# Oily Patch, Charged Rim: Designing a Minibinder Against MobB

The surface covered here is a patch of mixed character. Its middle is oily: one face of a target helix offers leucine, valine and alanine, and a phenylalanine and a tryptophan sit nearby. Around it run loops and strands rich in arginine and lysine. A good partner must therefore satisfy both grease and positive charge.

The target is molybdopterin-guanine dinucleotide biosynthesis protein B (MobB) from Gemmatimonadota, and the binder is a 76-residue minibinder. Every structure and every binding effect below was computed, not measured.

Target sequence: MRRVRPGVRPRYRAPAGRGRPAGDRLPPVREGRYTTPRARPGVRRPGRAVFQREHAGRPGAGGGPVAATRMISIIGRKNAGKTTLLVALAAELVRRKFRVMTIKHGTHPADMDQQGKDTWRHWHEGKVERVLMEAPGERVLFERTPQESDPITLARRYLDGADIVLVEGFKRAPLPKVEVYRLVAGPEPIFDAAAHDPEDWVAMVTDHPRYRAEFPVFRFSDTAWLVTLANLAWDRAKILAP

Starting design: MYTVLDVELVPLEEIEDEDGNIVTFYGVDAVVEDEDGEEAELYIDTPIFMSLAFIDTEEEKRELAIKIAEEYLNEQ

Predicted structure:
Amino acid sequence: MRRVRPGVRPRYRAPAGRGRPAGDRLPPVREGRYTTPRARPGVRRPGRAVFQREHAGRPGAGGGPVAATRMISIIGRKNAGKTTLLVALAAELVRRKFRVMTIKHGTHPADMDQQGKDTWRHWHEGKVERVLMEAPGERVLFERTPQESDPITLARRYLDGADIVLVEGFKRAPLPKVEVYRLVAGPEPIFDAAAHDPEDWVAMVTDHPRYRAEFPVFRFSDTAWLVTLANLAWDRAKILAP
Amino acid sequence: MYTVLDVELVPLEEIEDEDGNIVTFYGVDAVVEDEDGEEAELYIDTPIFMSLAFIDTEEEKRELAIKIAEEYLNEQ
Repeated sequence: MRRVRPGVRPRYRAPAGRGRPAGDRLPPVREGRYTTPRARPGVRRPGRAVFQREHAGRPGAGGGPVAATRMISIIGRKNAGKTTLLVALAAELVRRKFRVMTIKHGTHPADMDQQGKDTWRHWHEGKVERVLMEAPGERVLFERTPQESDPITLARRYLDGADIVLVEGFKRAPLPKVEVYRLVAGPEPIFDAAAHDPEDWVAMVTDHPRYRAEFPVFRFSDTAWLVTLANLAWDRAKILAP
Repeated sequence: MYTVLDVELVPLEEIEDEDGNIVTFYGVDAVVEDEDGEEAELYIDTPIFMSLAFIDTEEEKRELAIKIAEEYLNEQ
């Protein structure tokens, strides 16, 4: 794209985010997992969408070196919807068959479940440095740390094998960022042109009707923002060196 | 080519965000019509509908769901 005229800010266009048809053999909804009441007696059961899913290019091929892990952060003010955006983006990337893992920047310690009394007692009464619980289909690690680690170090240590790691928070980490901004969260987003480099923002998704920036800005009412955002996130994520 | 005639939002699951807010995600039951005028009922459960979680009213969610469903069904 050639340089725009002085005093005119270029607008980003969302790229066409439709590389993928409906075409999943079957969406996985079998888990009685939504306990939806029978909402419509006598209404015919709708058929499943039977679109063949175009898989999103399988990462890594044929037993060669594994593709590098990508990282991108999701940031936003309190009540902006960081978790909701992260879950939506993760679900779209998982549907594309990527191995997605996450890191969350918490502001206070996670609660250890008191129903797991043995491990709770190990942690709180025994004051052990680490508790590792192995259960069917899951593993939980609680670990005392003297200081916070950066998300890149955490991904390397704990999240081996990810195609992409989505980081909720860590707004000061040197990662490309997607910001979610809702007016209910305040009058201004986290991005501040006086303090930040717009090249570090991959995109913003917002309910602000007129917000503009040098990076792509999507509105929640756009029909394709999630698909387009997933493309951008994959393309712009930081690639971790092996 | 499909035209989406009507939708019904189907609650799938709820999540609690870091701030304690409860957010509902939806699938969509759609009544559609093909280019030959034949009607069908399709259930569509794609992450694209997670954007409805950011929309305020039921009517606005339904209107957006129709547009999303039409674009989804007619892509390629």

In the starting model, the binder's first helix supplied most of the oily contact. Its F54 lay against the target's T84, L85, F220 and W225, while M50 met the target's A88 and A91. The second helix added L64, I68 and E71 near the target's S221 and T223. In a loop, the binder's D19 sat against the target's K78 and N79. Each mutant below is compared with the reference, meaning the best design so far.

## 1. E13→M and D45→Y

These replacements fell on the binder's first strand and on the loop before its first helix. Neither E13 nor D45 had a lasting contact with the target. The mutant ranked higher than the starting design and became the reference, carrying both changes. The binder settled into a different pose, with M13 against the target's D24 and Y45 against its P15. Both new side chains offer more nonpolar surface, which may have helped, but the pair was never separated.

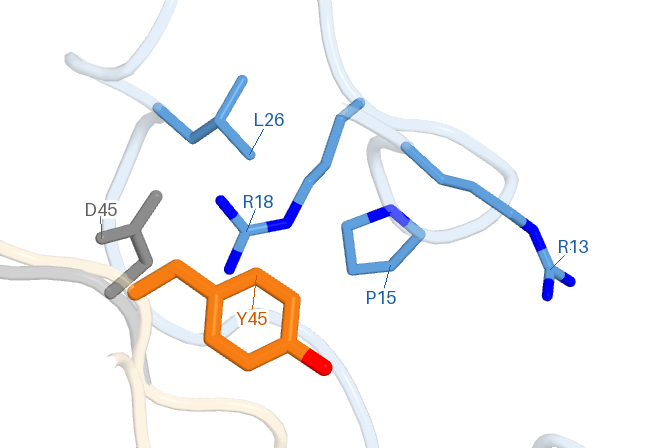
Close-up of D45→Y, with the old side chain in gray, the new one in orange and the target's R13, P15, R18 and L26 in blue. Throughout, dashed lines are the polar contacts of just the one model drawn; the text goes by what most predictions agree on, which may be fewer bonds.

## 2. E75→W

E75 sits in the tail of the binder, and it made no lasting contact with the target. Swapping it for a large aromatic ring left the predicted ranking essentially level, so the reference stayed. W75 found no steady partner either. A big side chain probably adds little where it has nothing to rest on.

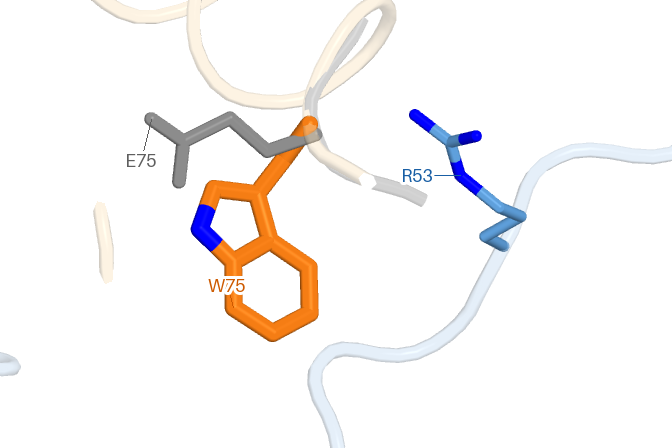
Close-up of E75→W, with the target's R53 drawn.

## 3. D19→N, D34→E and E71→G

Binder residue D19 lay against the target's K78 and N79 and hydrogen-bonded to the backbone of N79. E71, on the second helix, hydrogen-bonded to the target's T223, while D34 touched nothing steadily. This mutant ranked lower and was set aside. N19 kept a hydrogen bond to N79 but lost K78, and G71 lost T223 altogether. E34 gained a salt bridge with the target's R48, which evidently did not make up the difference. Losing a negative charge beside a lysine and a side chain beside T223 are both plausible costs, though the model cannot divide the blame.

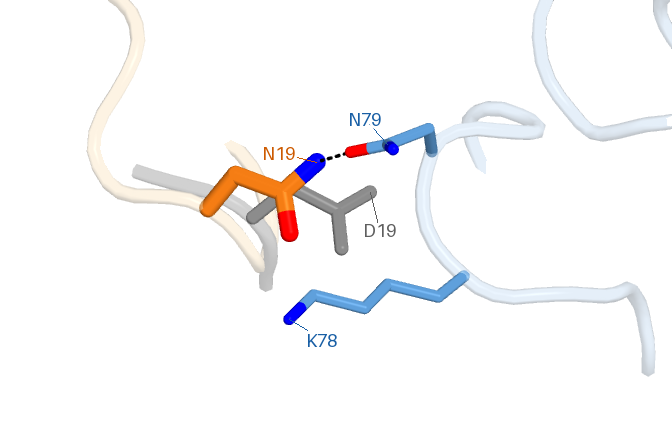
Close-up of D19→N, with the target's K78 and N79 drawn.

## 4. E41→H

E41, on the binder's third strand, had no steady contact with the target. Its replacement by histidine is predicted to impair binding, and the reference was kept. H41 made no lasting contact itself. Elsewhere, the binder's D29 gained a salt bridge with the target's R48 and Y43 gained backbone hydrogen bonds to A49 and F51, while M50 lost its contact with V87. On balance, these contacts do not explain the drop.

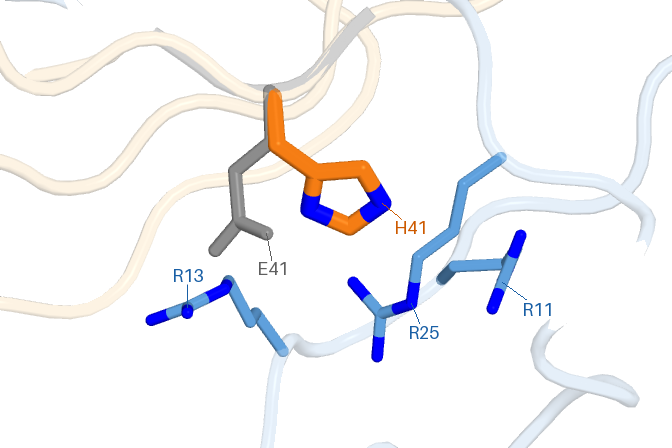
Close-up of E41→H, with the target's R11, R13 and R25 drawn.

## 5. D56→G

D56 lies in the loop between the binder's two helices, where it only grazed the target's R182. With glycine there, the mutant ranked lower, and the change was dropped. The slight contact with R182 disappeared, which seems too little to account for the result. Glycine also makes a backbone more flexible, so a looser connection between the helices is one possible reason.

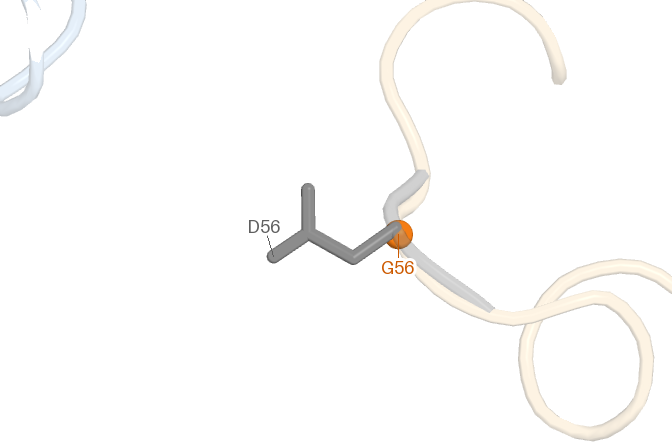
Close-up of D56→G, where no target residue is close enough to be drawn.

## 6. L9→I and I68→V

L9, on the first strand, did not touch the target. I68, on the second helix, rested against the target's T223. Trimming I68 to valine while reshaping L9 gave a mutant that ranked below the reference, which remained in place. V68 still met T223, and the binder's N21 gained a hydrogen bond to N79, but M50 lost V87. Valine is slightly smaller than isoleucine and may fill the space less well. Because L9 changed too, that remains a guess.

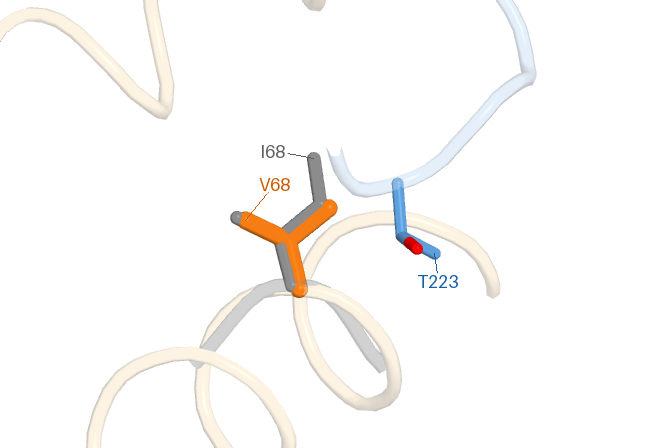
Close-up of I68→V, with the target's T223 drawn.

## 7. Y72→F

This replacement on the second helix removed only a hydroxyl. Y72 had brushed the target's P28 and little more. The predicted ranking hardly moved, and tyrosine stayed. F72 made no steady contact, and the binder's D19 lost its hold on K78. In this pose the hydroxyl probably had little work to do.

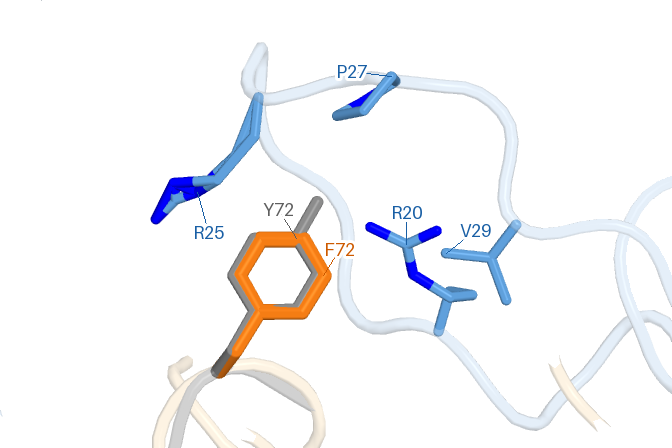
Close-up of Y72→F, with the target's R20, R25, P27 and V29 drawn.

## 8. L64→F and I68→N

Both residues sit on the second helix. L64 lay against the target's S221 and T223, and I68 against T223. Together, the larger ring and the polar amide sent the mutant far down the ranking, so neither was kept. F64 held only S221. N68 kept T223 and even gained a hydrogen bond to the backbone of A224. Other oily contacts were lost, including M50 with A91 and F54 with W225. A polar group in place of an oily one, or a ring too bulky for its place, could have disturbed the fit; the two effects were not separated.

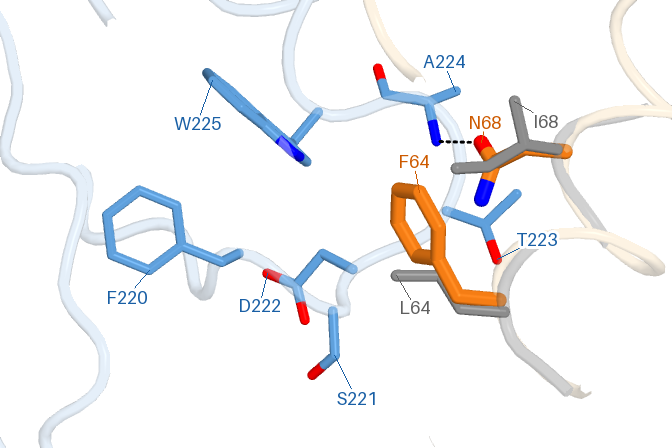
Close-up of L64→F and I68→N, with the target's F220, S221, D222, T223, A224 and W225 drawn.

## 9. E14→D and A40→L

Neither E14, on the first strand, nor A40, on the third, had a steady target contact. The outcome was no real change, and the reference carried on without them. D14 grazed the target's A16, and L40 came to rest on its P46. Aspartate keeps the charge of glutamate, and one added oily contact at the margin seems to have counted for little.

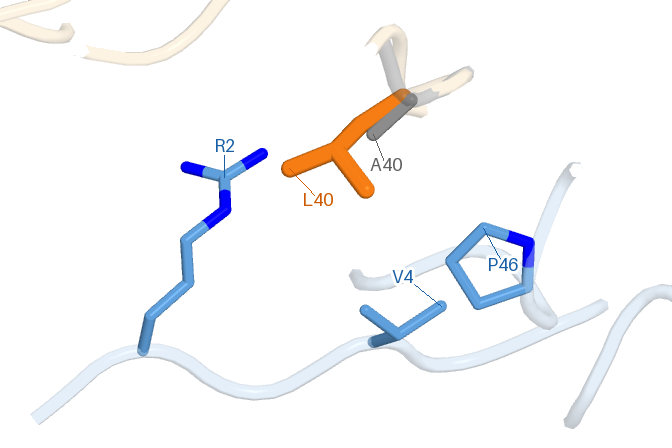
Close-up of A40→L, with the target's R2, V4 and P46 drawn.

## 10. T46→D

T46 sits just before the first helix and had only a fleeting contact with the target's R95. Replacing it with aspartate is predicted to improve binding, and the mutant became the new reference. The pose changed, and D46 formed a salt bridge with the target's R53, although it also sat near the like-charged E92. A negative side chain among arginines is the likely benefit.

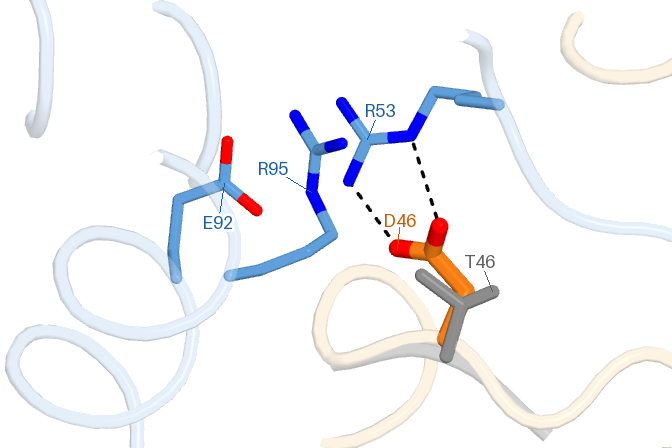
Close-up of T46→D, with the target's R53, E92 and R95 drawn.

## 11. F54→I

In the reference, the ring of F54 lay against the target's T84, L85, F220 and W225. Isoleucine is oily too, but smaller and not aromatic. The mutant ranked far lower, and phenylalanine was retained. I54 kept T84 and F220 but lost L85 and W225, and the salt bridge between the binder's D46 and R53 also vanished. The smaller side chain probably cannot cover the area the ring did.

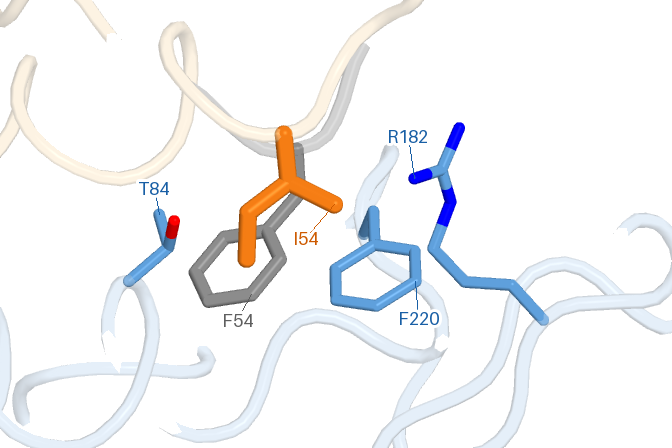
Close-up of F54→I, with the target's T84, R182 and F220 drawn.

## 12. Y45→F

By this point Y45 only skimmed the target's F51. Removing its hydroxyl produced no meaningful shift in ranking, and the reference held. The backbone of F45 hydrogen-bonded to that of the target's G7, while the binder's D46 lost R53, I48 lost V227 and Y72 lost F51. Why those losses cost so little is not clear from the contacts.

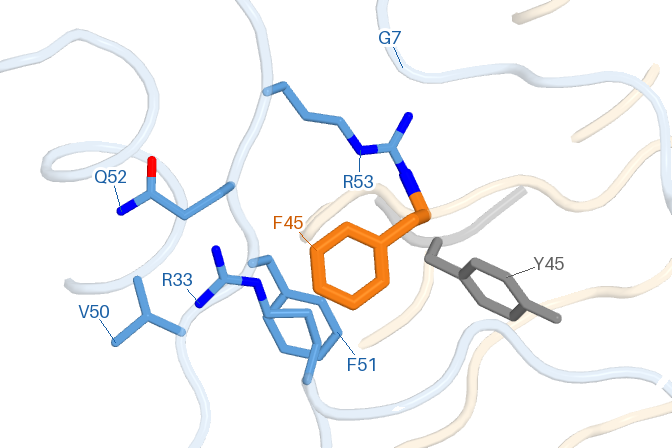
Close-up of Y45→F, with the target's G7, R33, V50, F51, Q52 and R53 drawn.

## 13. L12→I, Y45→D and E58→L

L12, on the first strand, and E58, on the second helix, had no steady target contact, and Y45 still only skimmed F51. The third replacement returned position 45 to its starting residue. This mutant ranked higher, and all three changes went into the reference. D45 now hydrogen-bonded to the target's Q52 and lay against it, while its backbone paired with that of F51. I12 and L58 stayed clear of the target. A small polar side chain suits a glutamine neighbor, but the other two changes may have contributed.

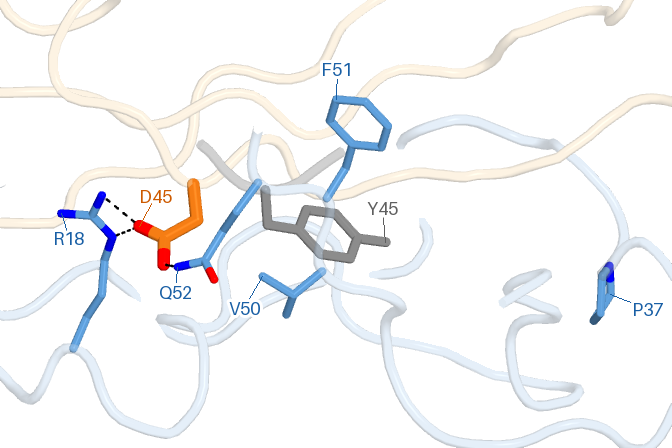
Close-up of Y45→D, with the target's R18, P37, V50, F51 and Q52 drawn.

## 14. E41→Y

E41 now made passing contact with the target's R38 and A49. Tyrosine in its place left the ranking about where it was, and glutamate stayed. Y41 touched P27 and A49 just as lightly. One set of weak contacts had been exchanged for another, which fits the flat result.

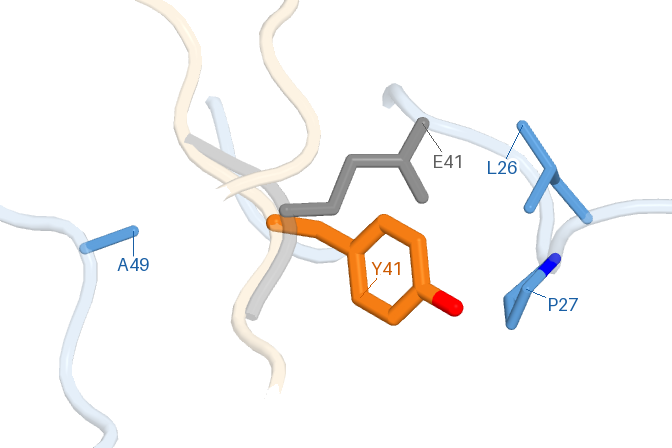
Close-up of E41→Y, with the target's L26, P27 and A49 drawn.

## 15. Y43→Q

On the third strand, Y43 rested against the target's R48 and V50, and its backbone hydrogen-bonded to those of A49 and F51. Despite that, glutamine gave a mutant of about equal rank, and the reference was unchanged. Q43 held none of these contacts. The binder's D29 also lost its salt bridge with R48, and D45 lost its hydrogen bonds to F51 and Q52. The contacts do not explain why so much could go at so little predicted cost.

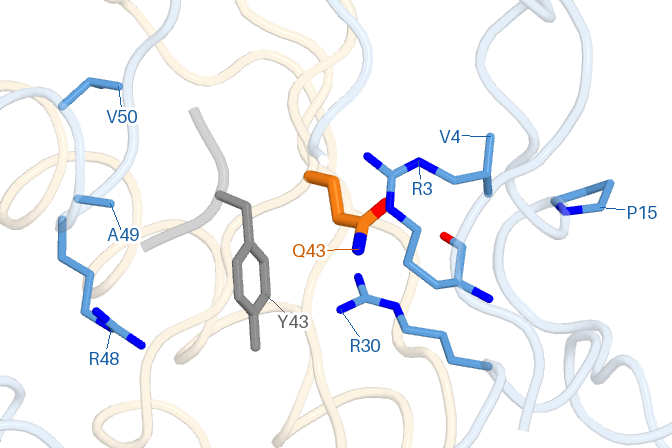
Close-up of Y43→Q, with the target's R3, V4, P15, R30, R48, A49 and V50 drawn.

## 16. E39→K

E39, also on the third strand, came only fleetingly near the target's R38. Reversing its charge made no appreciable difference, and the lysine was not carried forward. K39 had no steady contact. Elsewhere, the binder's D56 gained a salt bridge with R182, while Y43 lost R48. The original attraction to R38 was probably too weak to matter much.

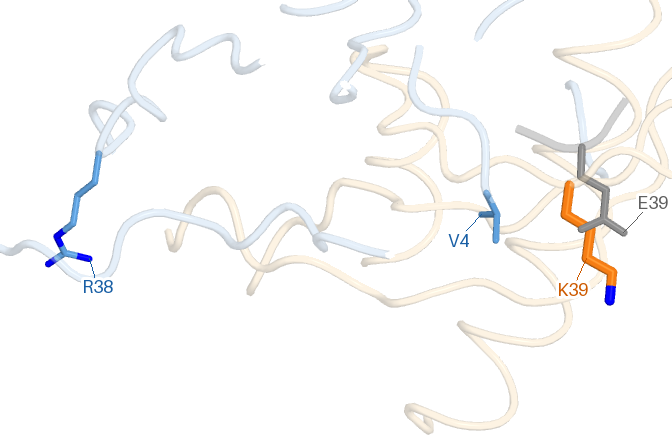
Close-up of E39→K, with the target's V4 and R38 drawn.

## 17. E39→P

The same position then received proline, a residue that often disrupts strands. Again the mutant ranked level with the reference, which kept its glutamate. P39 touched nothing steadily, and the binder's D45 no longer lay against Q52. As with lysine, little contact was at stake here.

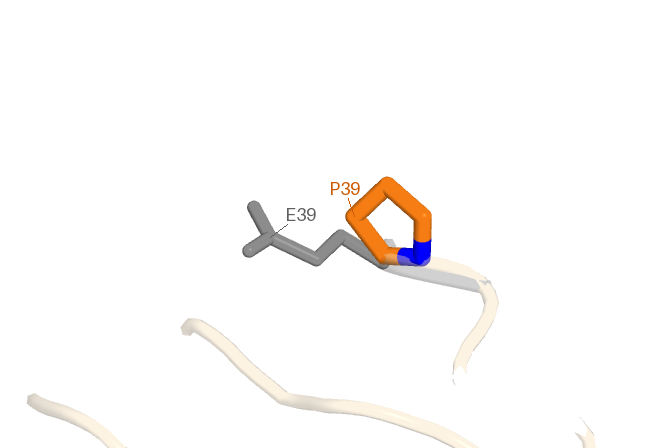
Close-up of E39→P, where no target residue is close enough to be drawn.

## 18. L64→R

L64 lay against the target's S221. Arginine is longer and charged. The mutant ranked far lower, and leucine stayed. Yet R64 still met S221 and added a hydrogen bond to its backbone, so the contact list alone does not predict the fall. The cost of placing a charge where an oily side chain had sat is a likely reason.

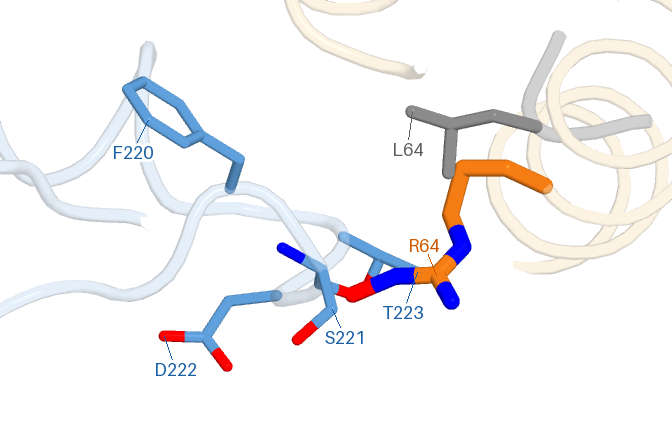
Close-up of L64→R, with the target's F220, S221, D222 and T223 drawn.

## The best design

The best design was the reference set by the mutant with L12→I, Y45→D and E58→L, which also carries E13→M and T46→D. It is predicted to rank far above the starting design.

Final design: MYTVLDVELVPIMEIEDEDGNIVTFYGVDAVVEDEDGEEAELYIDDPIFMSLAFIDTLEEKRELAIKIAEEYLNEQ

Its modelled interface keeps the original oily core and adds more contact at the rim. The binder's D46 forms salt bridges with the target's R53 and R95, D29 forms one with R48, and Y72 lies against F51 and R53. One blemish remains from the start: the binder's E18 sits near the like-charged E168.

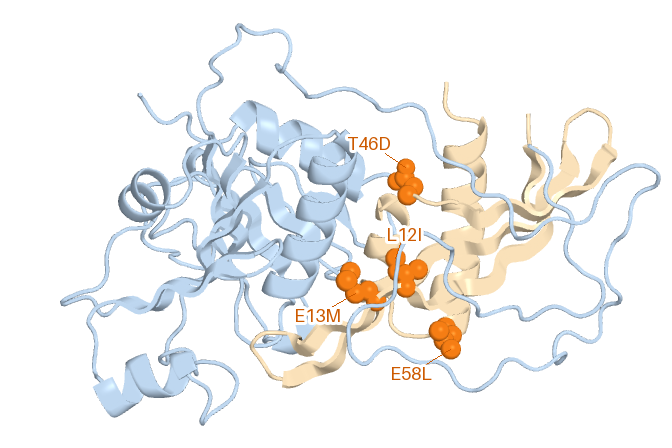
The whole final complex, with the target in pale blue, the binder in pale orange and the side chains that differ from the start as orange spheres.

## What this target wants from a binder

The predictions favor an oily core first. Position 54 wants a large aromatic side chain that reaches the target's L85 and W225; isoleucine was not enough. Position 64 favors leucine: arginine alone was strongly disfavored, and phenylalanine fell just as clearly, though alongside a change at 68. Position 68 appears to prefer isoleucine, but both of its replacements were tested with partners. M50, P47 and I48 also meet the target's oily surface, though none was itself replaced.

Around that core, the predictions favor acidic side chains facing the target's arginines and lysines. Aspartate at 46 has the clearest support, because it was tested alone. D19 and E71 look worth keeping, with the caution that they were changed together. At 45, tyrosine and aspartate each arrived in a higher-ranking mutant, but always with other changes, so neither earns firm credit.

Things to avoid are a charge at 64, a smaller side chain at 54 and glycine at 56. Positions 39, 43, 72 and 75 tolerated the replacements tried, and 41 accepted tyrosine but not histidine. New contacts at the rim are worth having, but in these models they did not make up for damage to the core.